Side-chain replacements in a minibinder against Brachyspira CheD

The surface that the binder covered on its target, the probable chemoreceptor glutamine deamidase CheD from Brachyspira, ran from a group of strands bearing lysines and nonpolar side chains across to neighboring loops and short helices. The 89-residue minibinder met it with two helices, a short strand and the loops between them. All structures and changes in binding described here were predicted by computation, and none was measured.

Target sequence: MLDFPSAANSNFKRITIYIGGYYASRQPAVIKTVLGSCISVCLFENNLKFGGMNHFMLPEMKEWENPEDDYNYTRYGLYAMEVLINEIIKLGGKKANLTAKIFGGGHVLTGMTSNVLQVPDKNIRFARKFLADENIPIISEDVGGSWPRKVFFFNTENRVLMKKIEGKTKEFSAEQEIKYSKNLQQKIEEKSDITLF

Starting binder: GEEEILEYLRELREEWLAMAFEEARIFREEDAKSNTFYEIPDNGDDPEEINDVSDDNLDDAQAMFLGRMLLQIAIVLAELYRRLRRAAQ

Here is the predicted structure of the unmutated complex.
Amino acid sequence: MLDFPSAANSNFKRITIYIGGYYASRQPAVIKTVLGSCISVCLFENNLKFGGMNHFMLPEMKEWENPEDDYNYTRYGLYAMEVLINEIIKLGGKKANLTAKIFGGGHVLTGMTSNVLQVPDKNIRFARKFLADENIPIISEDVGGSWPRKVFFFNTENRVLMKKIEGKTKEFSAEQEIKYSKNLQQKIEEKSDITLF
Amino acid sequence: GEEEILEYLRELREEWLAMAFEEARIFREEDAKSNTFYEIPDNGDDPEEINDVSDDNLDDAQAMFLGRMLLQIAIVLAELYRRLRRAAQ
Repeated sequence: MLDFPSAANSNFKRITIYIGGYYASRQPAVIKTVLGSCISVCLFENNLKFGGMNHFMLPEMKEWENPEDDYNYTRYGLYAMEVLINEIIKLGGKKANLTAKIFGGGHVLTGMTSNVLQVPDKNIRFARKFLADENIPIISEDVGGSWPRKVFFFNTENRVLMKKIEGKTKEFSAEQEIKYSKNLQQKIEEKSDITLF
Repeated sequence: GEEEILEYLRELREEWLAMAFEEARIFREEDAKSNTFYEIPDNGDDPEEINDVSDDNLDDAQAMFLGRMLLQIAIVLAELYRRLRRAAQ
């Protein structure tokens, strides 16, 4: 059971999106996502009074990869924005009526010197540049810093509730980390097996 | 070649696992310390604090870790496919 702040209406559909996900609807929803270094963009159609949200990041390429591949990985951000905008258009909205709110891009890892996917500032810069190039105003934001965020977007009210997860770190047990790693590997292998039928 | 791609994938997996675990670890511990939320205003005004919000999604740290790992693996698999295609030319 999901409880929201007293301003939340219990008839709002509760949606959680994960990295690579998006959701938009003409109906009232509270769209939740949890952000580390990733970015979430909330788009609101100001004439019809509805919106949607995505969750994405730009992966970093290793130095031995083709330089043109940097443009290719920018595609993940372009795709995330295009599918959200297109969904809003399919629901009857117009791109010219959109405004945006952006969240995330935290530098959440301390002590790490080399990261494969760890350019939070690139995620922020991409989101700002895309929205500027598409003439979609950013009317509020909470990005950067050194903390994860929980974000709740009330899509028909254009309201955002956010929780910053601040503080000093303590260790996850090695057993819990091994368990998560094994579960993820198993799920990927199971998906591959499905293709046999 | 193919061996280079496989080594790259292994390095990425180890580095990404460490990063994802650390992010999830920080998140789980610190999320448990507070129920304070902020309403984010439209025009850059200071966020308004809202206390004692109940949020009973106990799997948030696991969701963050799983989502990040799935995307990382999908990107690596796509890159592996592109490199193998190029090598076959």

Each trial was made on the baseline, meaning the best design up to that point, and compared with it.

In the first trial, D55W was computed to be negative for binding against the starting design. Asp55, in a binder loop, had formed salt bridges with the target's Lys32 and Lys150. Tryptophan instead lay against target Phe4, Arg14, Val30, Lys32 and Phe152, and the binder shifted. The broader packing apparently did not make up for losing a negative charge beside two lysines.

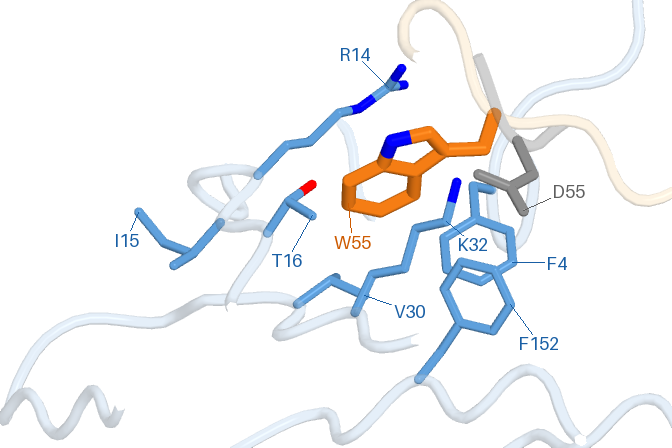
D55W, with the old side chain in gray, the new one in orange and target residues, including Phe4, Arg14, Lys32 and Phe152, in blue. The close-ups each come from a single predicted structure, whose polar contacts are dashed; the discussion ignores those that don't recur across predictions.

F21R/Q62Y probably left the binder holding the target less tightly, according to the prediction. Neither Phe21 in the binder's first helix nor Gln62 in its second had kept a steady contact with the target, and the variant could not be placed reliably. The contacts therefore offered no explanation, and neither replacement could be singled out.

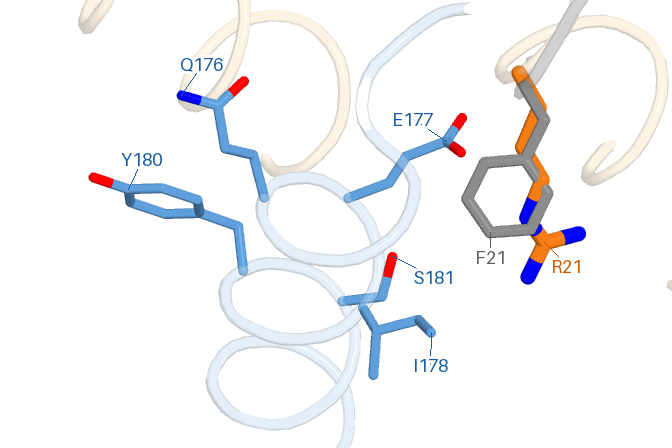
F21R, shown with target residues Gln176, Glu177, Ile178, Tyr180 and Ser181.

For the binder carrying F37I, the modelled association was on par with the baseline. Phe37, on the binder's strand, had rested against target Phe152 and Lys163, and isoleucine kept only the Lys163 contact. The pose shifted, and binder Glu23 gained a hydrogen bond to the backbone of target Ser37. A smaller nonpolar side chain seemed tolerable, but it was not carried forward.

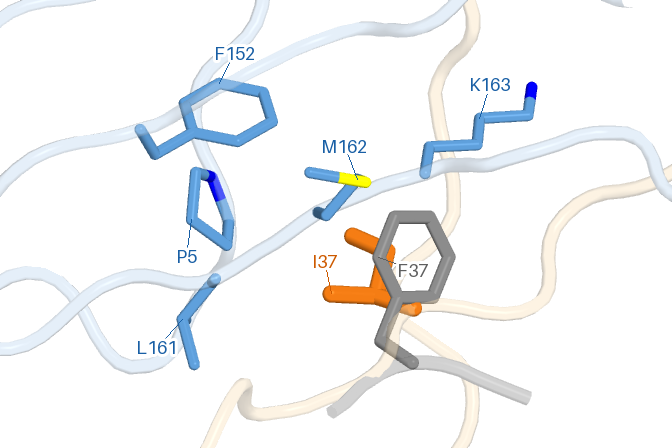
F37I, shown with target residues including Pro5, Phe152 and Lys163.

The next change to the binder was M19E/A61D, and the predicted outcome for binding was a large improvement. In the first helix, Met19 had touched target Leu109 and Leu117. Glutamate kept the Leu109 contact and added hydrogen bonds to target Thr110 and to the backbone of Thr110 and Gly111. In the second helix, Ala61 had lacked a steady partner, whereas aspartate formed salt bridges with target Lys32 and Lys150 and sat against Val34.

The pose shifted, with binder Trp16 reaching target Met112 and binder Asp60 giving up its bridge to target Lys32. Both new carboxylates found chemically suitable partners, so either or both could have produced the gain. The pair was carried forward as the new baseline.

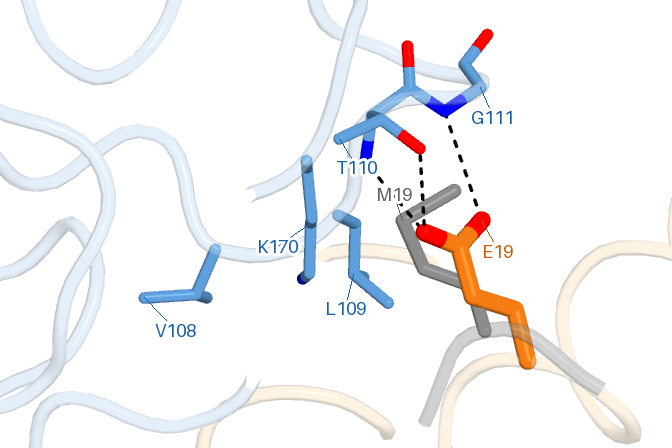
M19E, shown with target residues including Leu109, Thr110 and Gly111.

Introducing G1H/F65M decreased the binder's predicted affinity. Its first residue had no lasting target contact as either glycine or histidine. In the second helix, Phe65 had packed against target Val108 and Pro148; methionine kept Pro148 but exchanged Val108 for Val34, and the neighboring binder Met64 lost touch with target Thr33. Loss of the ring's packing was a plausible cause, although the replacements were not tested separately.

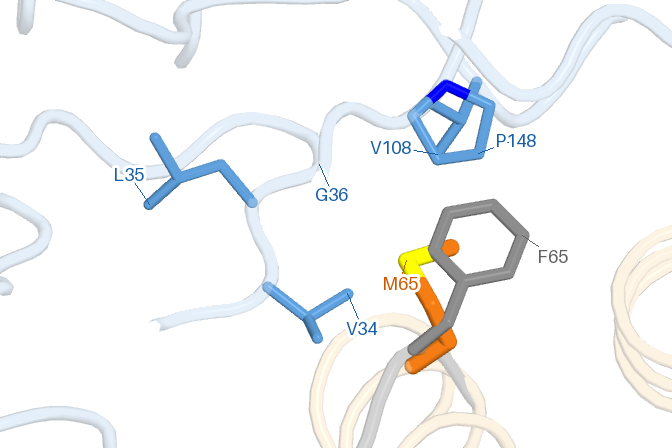
F65M, shown with target residues including Val34, Val108 and Pro148.

D31Q greatly weakened the computed binding. Asp31, in the binder's first helix, had bridged to target Lys150 and Lys163 and also made a backbone hydrogen bond with Lys163. Glutamine retained only the packing against target Ile165. Being longer and neutral, it could not form those salt bridges, which suggested that this pair of lysines called for a well-placed negative charge.

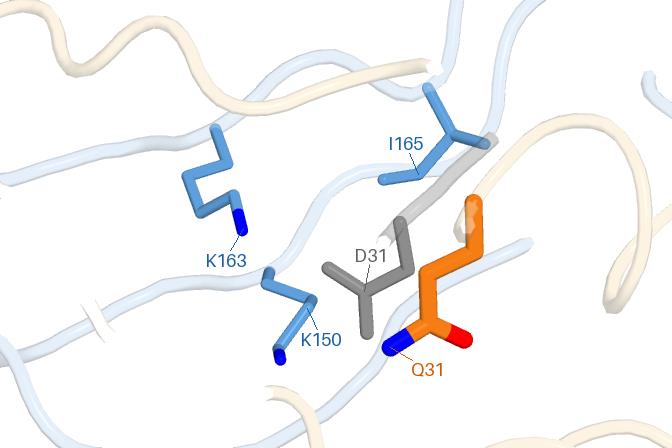
D31Q, shown with target residues Lys150, Lys163 and Ile165.

Computed against the baseline, I40V was flat for binding. Just beyond the binder's strand, both isoleucine and valine packed against target Phe103, Val160 and Met162 and shared a main-chain hydrogen bond with Val160. The extra carbon of isoleucine seemed to add little, and the baseline stayed as it was.

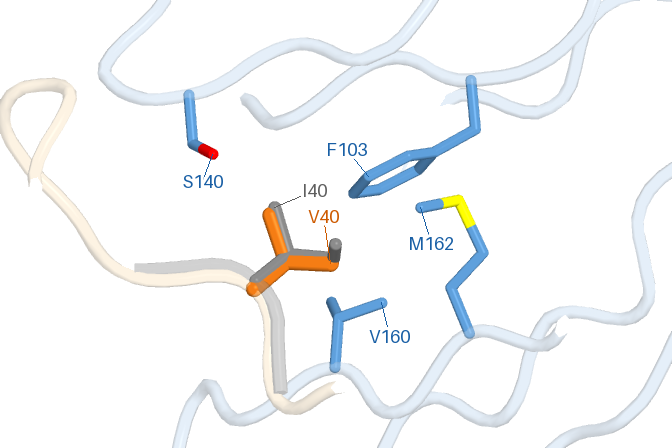
I40V, shown with target residues Phe103, Ser140, Val160 and Met162.

E23Q was expected to leave the binder holding the target about as tightly as before. Glu23, in the first helix, had formed a salt bridge with target Lys170, while glutamine only grazed target Val108 and Thr169. This bridge appeared to be worth much less than those of binder Asp31, a reminder that a salt bridge in a model need not contribute much. The baseline kept its glutamate.

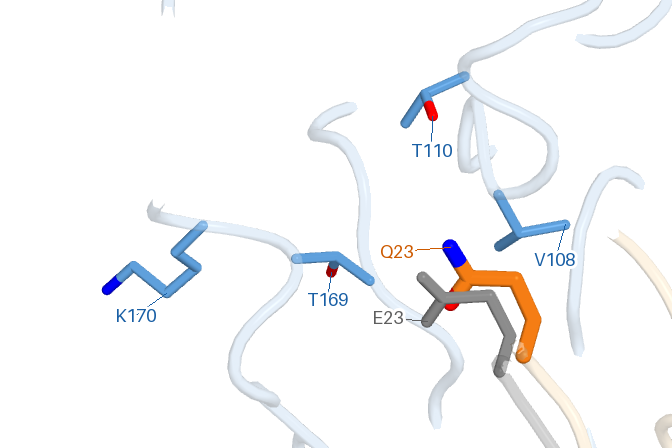
E23Q, shown with target residues Val108, Thr110, Thr169 and Lys170.

For the binder carrying F27E/E39D, the predicted association was disfavored relative to the baseline. Phe27, in the first helix, had nestled among target Val34, Pro148, Lys150 and Ile165. Glutamate traded that packing for salt bridges with target Lys32 and Lys150, and the binder took a different pose. On the binder's strand, Asp39 preserved what Glu39 had offered, a bridge to target Arg159 and contact with Leu161. The lost aromatic packing was thus the likelier cause, though the trial did not isolate it.

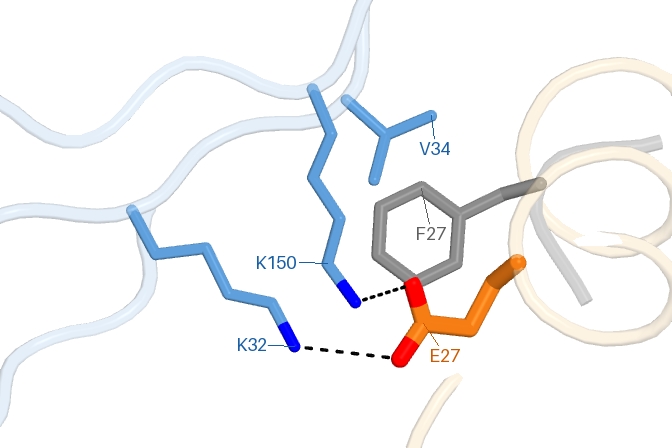
F27E, shown with target residues Lys32, Val34 and Lys150.

The binder was then given V53N/R82K, and the computed outcome for binding was a decline. In the binder's loop, Val53 had leaned on target Phe4, whereas asparagine made a main-chain hydrogen bond with target Ser6. In the second helix, Arg82 had only brushed target Lys62, and lysine found no steady partner. The pose shifted as well, and the contacts did not show which replacement was responsible.

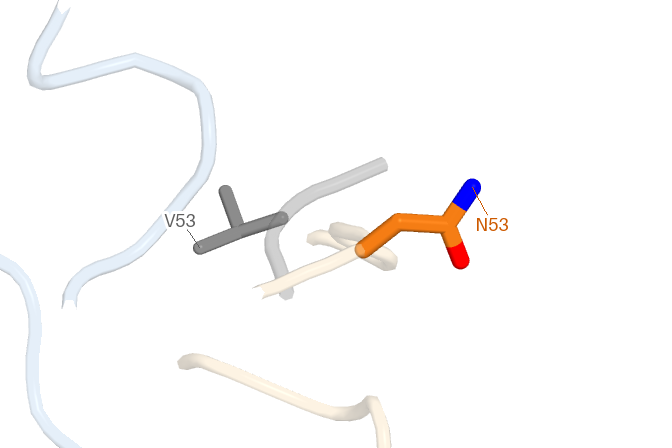
V53N, with no target residue near enough to be drawn.

Introducing F37D sharply decreased the predicted affinity. The binder's phenylalanine had packed against target Phe152 and Lys163, but aspartate held no steady contact and the binder adopted a different pose. Together with the neutral result for isoleucine, this suggested that the site needed nonpolar bulk, and that a nearby lysine was not enough to make a short acid suitable.

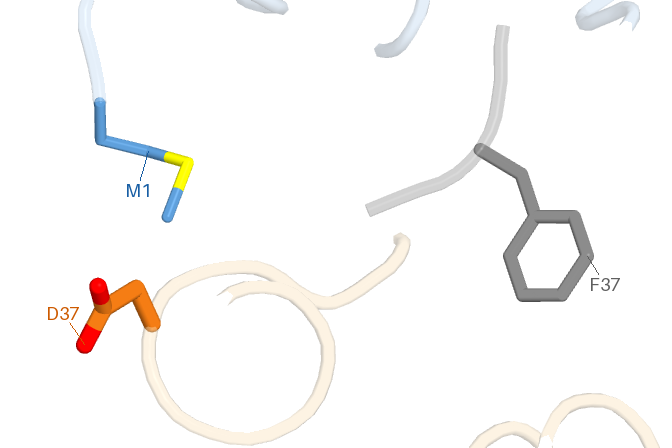
F37D, shown with target residue Met1.

R68D strengthened the modelled binding. Arg68, in the second helix, had lain against target Tyr18, Ile19 and His55, with a hydrogen bond to His55. Aspartate settled against a target loop, hydrogen bonding to the backbone of Gly36, Ser37 and Cys38 and to the Ser37 side chain. Binder Asp60 also gained a hydrogen bond and packing with target Tyr18. Consecutive backbone amides can cradle a carboxylate, which probably explained why the short acid suited this spot. R68D joined M19E/A61D in the baseline.

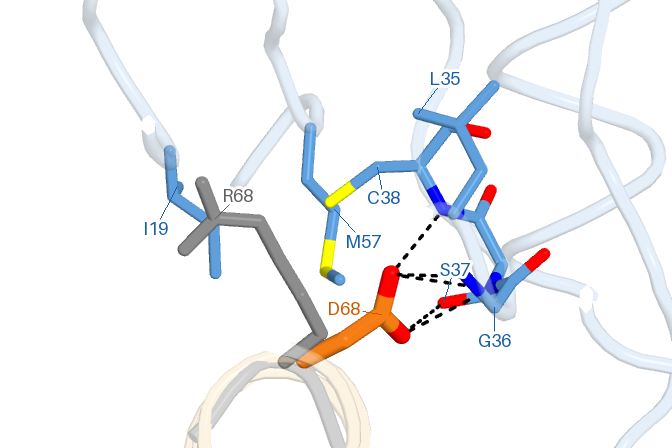
R68D, shown with target residues including Ile19, Gly36, Ser37 and Cys38.

Computed alone against this baseline, V53N was flat for binding. Valine had touched target Phe4 and Pro5, while asparagine scarcely reached target Ser6. Binder Phe37 and Asp52 picked up contacts with target Pro5, perhaps offsetting the loss. Because the baseline had changed, this result could not pin the decline with V53N/R82K on R82K. Valine was retained.

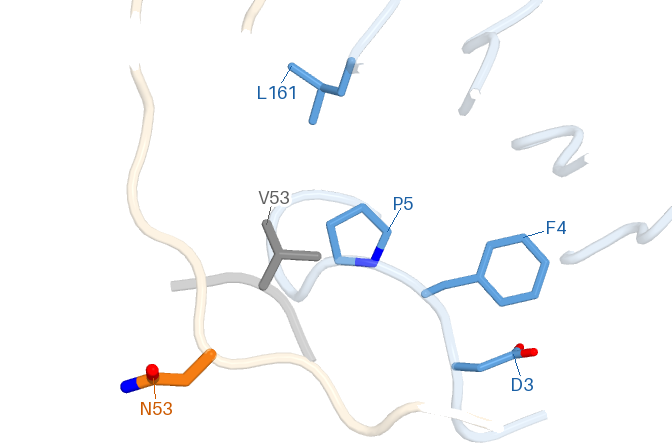
V53N, shown with target residues Asp3, Phe4, Pro5 and Leu161.

E14F probably left binding about as tight as the baseline's, by the prediction. This position in the binder's first helix made no steady target contact with either side chain, so the added ring presumably had nothing to grip. It was not kept.

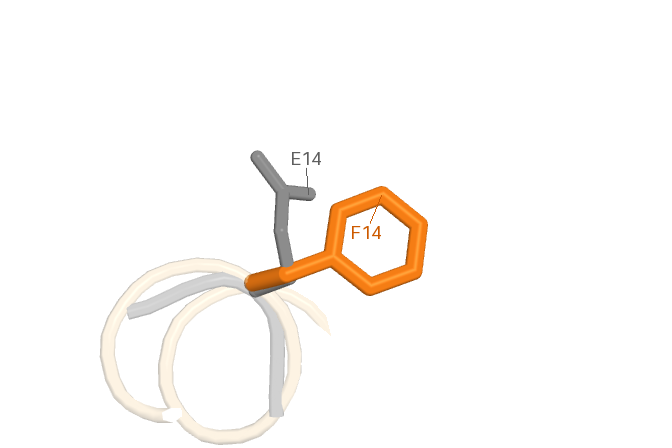
E14F, with no target residue within drawing distance.

For the binder carrying F37Y, the predicted association was level with the baseline. Phe37 by then touched target Phe4 as well as Phe152 and Lys163, and tyrosine kept the latter two. The ring seemed to preserve the useful packing while the hydroxyl brought no evident benefit, so phenylalanine stayed.

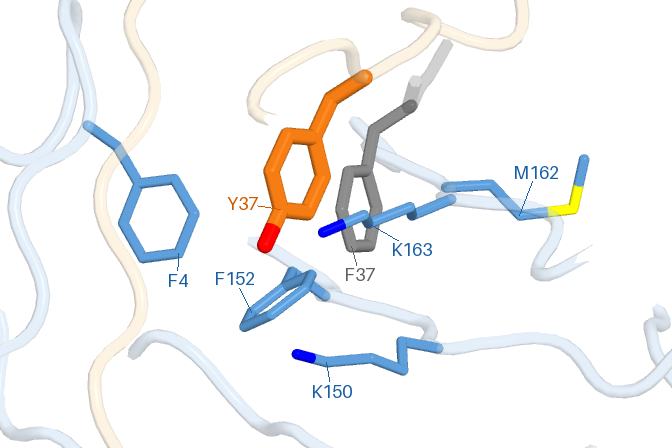
F37Y, shown with target residues including Phe4, Phe152 and Lys163.

The best design overall carried M19E/A61D/R68D. Its predicted binding was far better than that of the start, and its interface was modelled with confidence.

Final binder: GEEEILEYLRELREEWLAEAFEEARIFREEDAKSNTFYEIPDNGDDPEEINDVSDDNLDDDQAMFLGDMLLQIAIVLAELYRRLRRAAQ

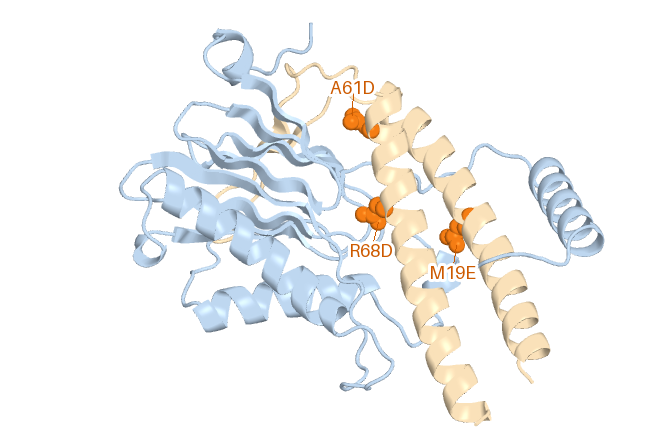
The whole final complex, with the target in pale blue, the binder in pale orange and the side chains that differ from the start as orange spheres.

The predictions favored a binder with carboxylates at specific sites. Binder Asp31, Asp55 and Asp61 faced the target's cluster of Lys32, Lys150 and Lys163. Binder Glu19 met the target backbone at Thr110 and Gly111, and binder Asp68 met it from Gly36 to Cys38, although Glu19 and Asp61 were only ever tested together. Nonpolar packing was favored alongside these acids: phenylalanine, tyrosine or isoleucine at binder position 37, isoleucine or valine at 40 and, on the weaker evidence of paired replacements, phenylalanine at 27 and 65. Binder positions 14, 23 and 53 tolerated the single replacements tried. The predictions argued against removing the charge at 31 or 55, and against trading the ring at 37, and probably at 27, for an acid, even with target lysines close by.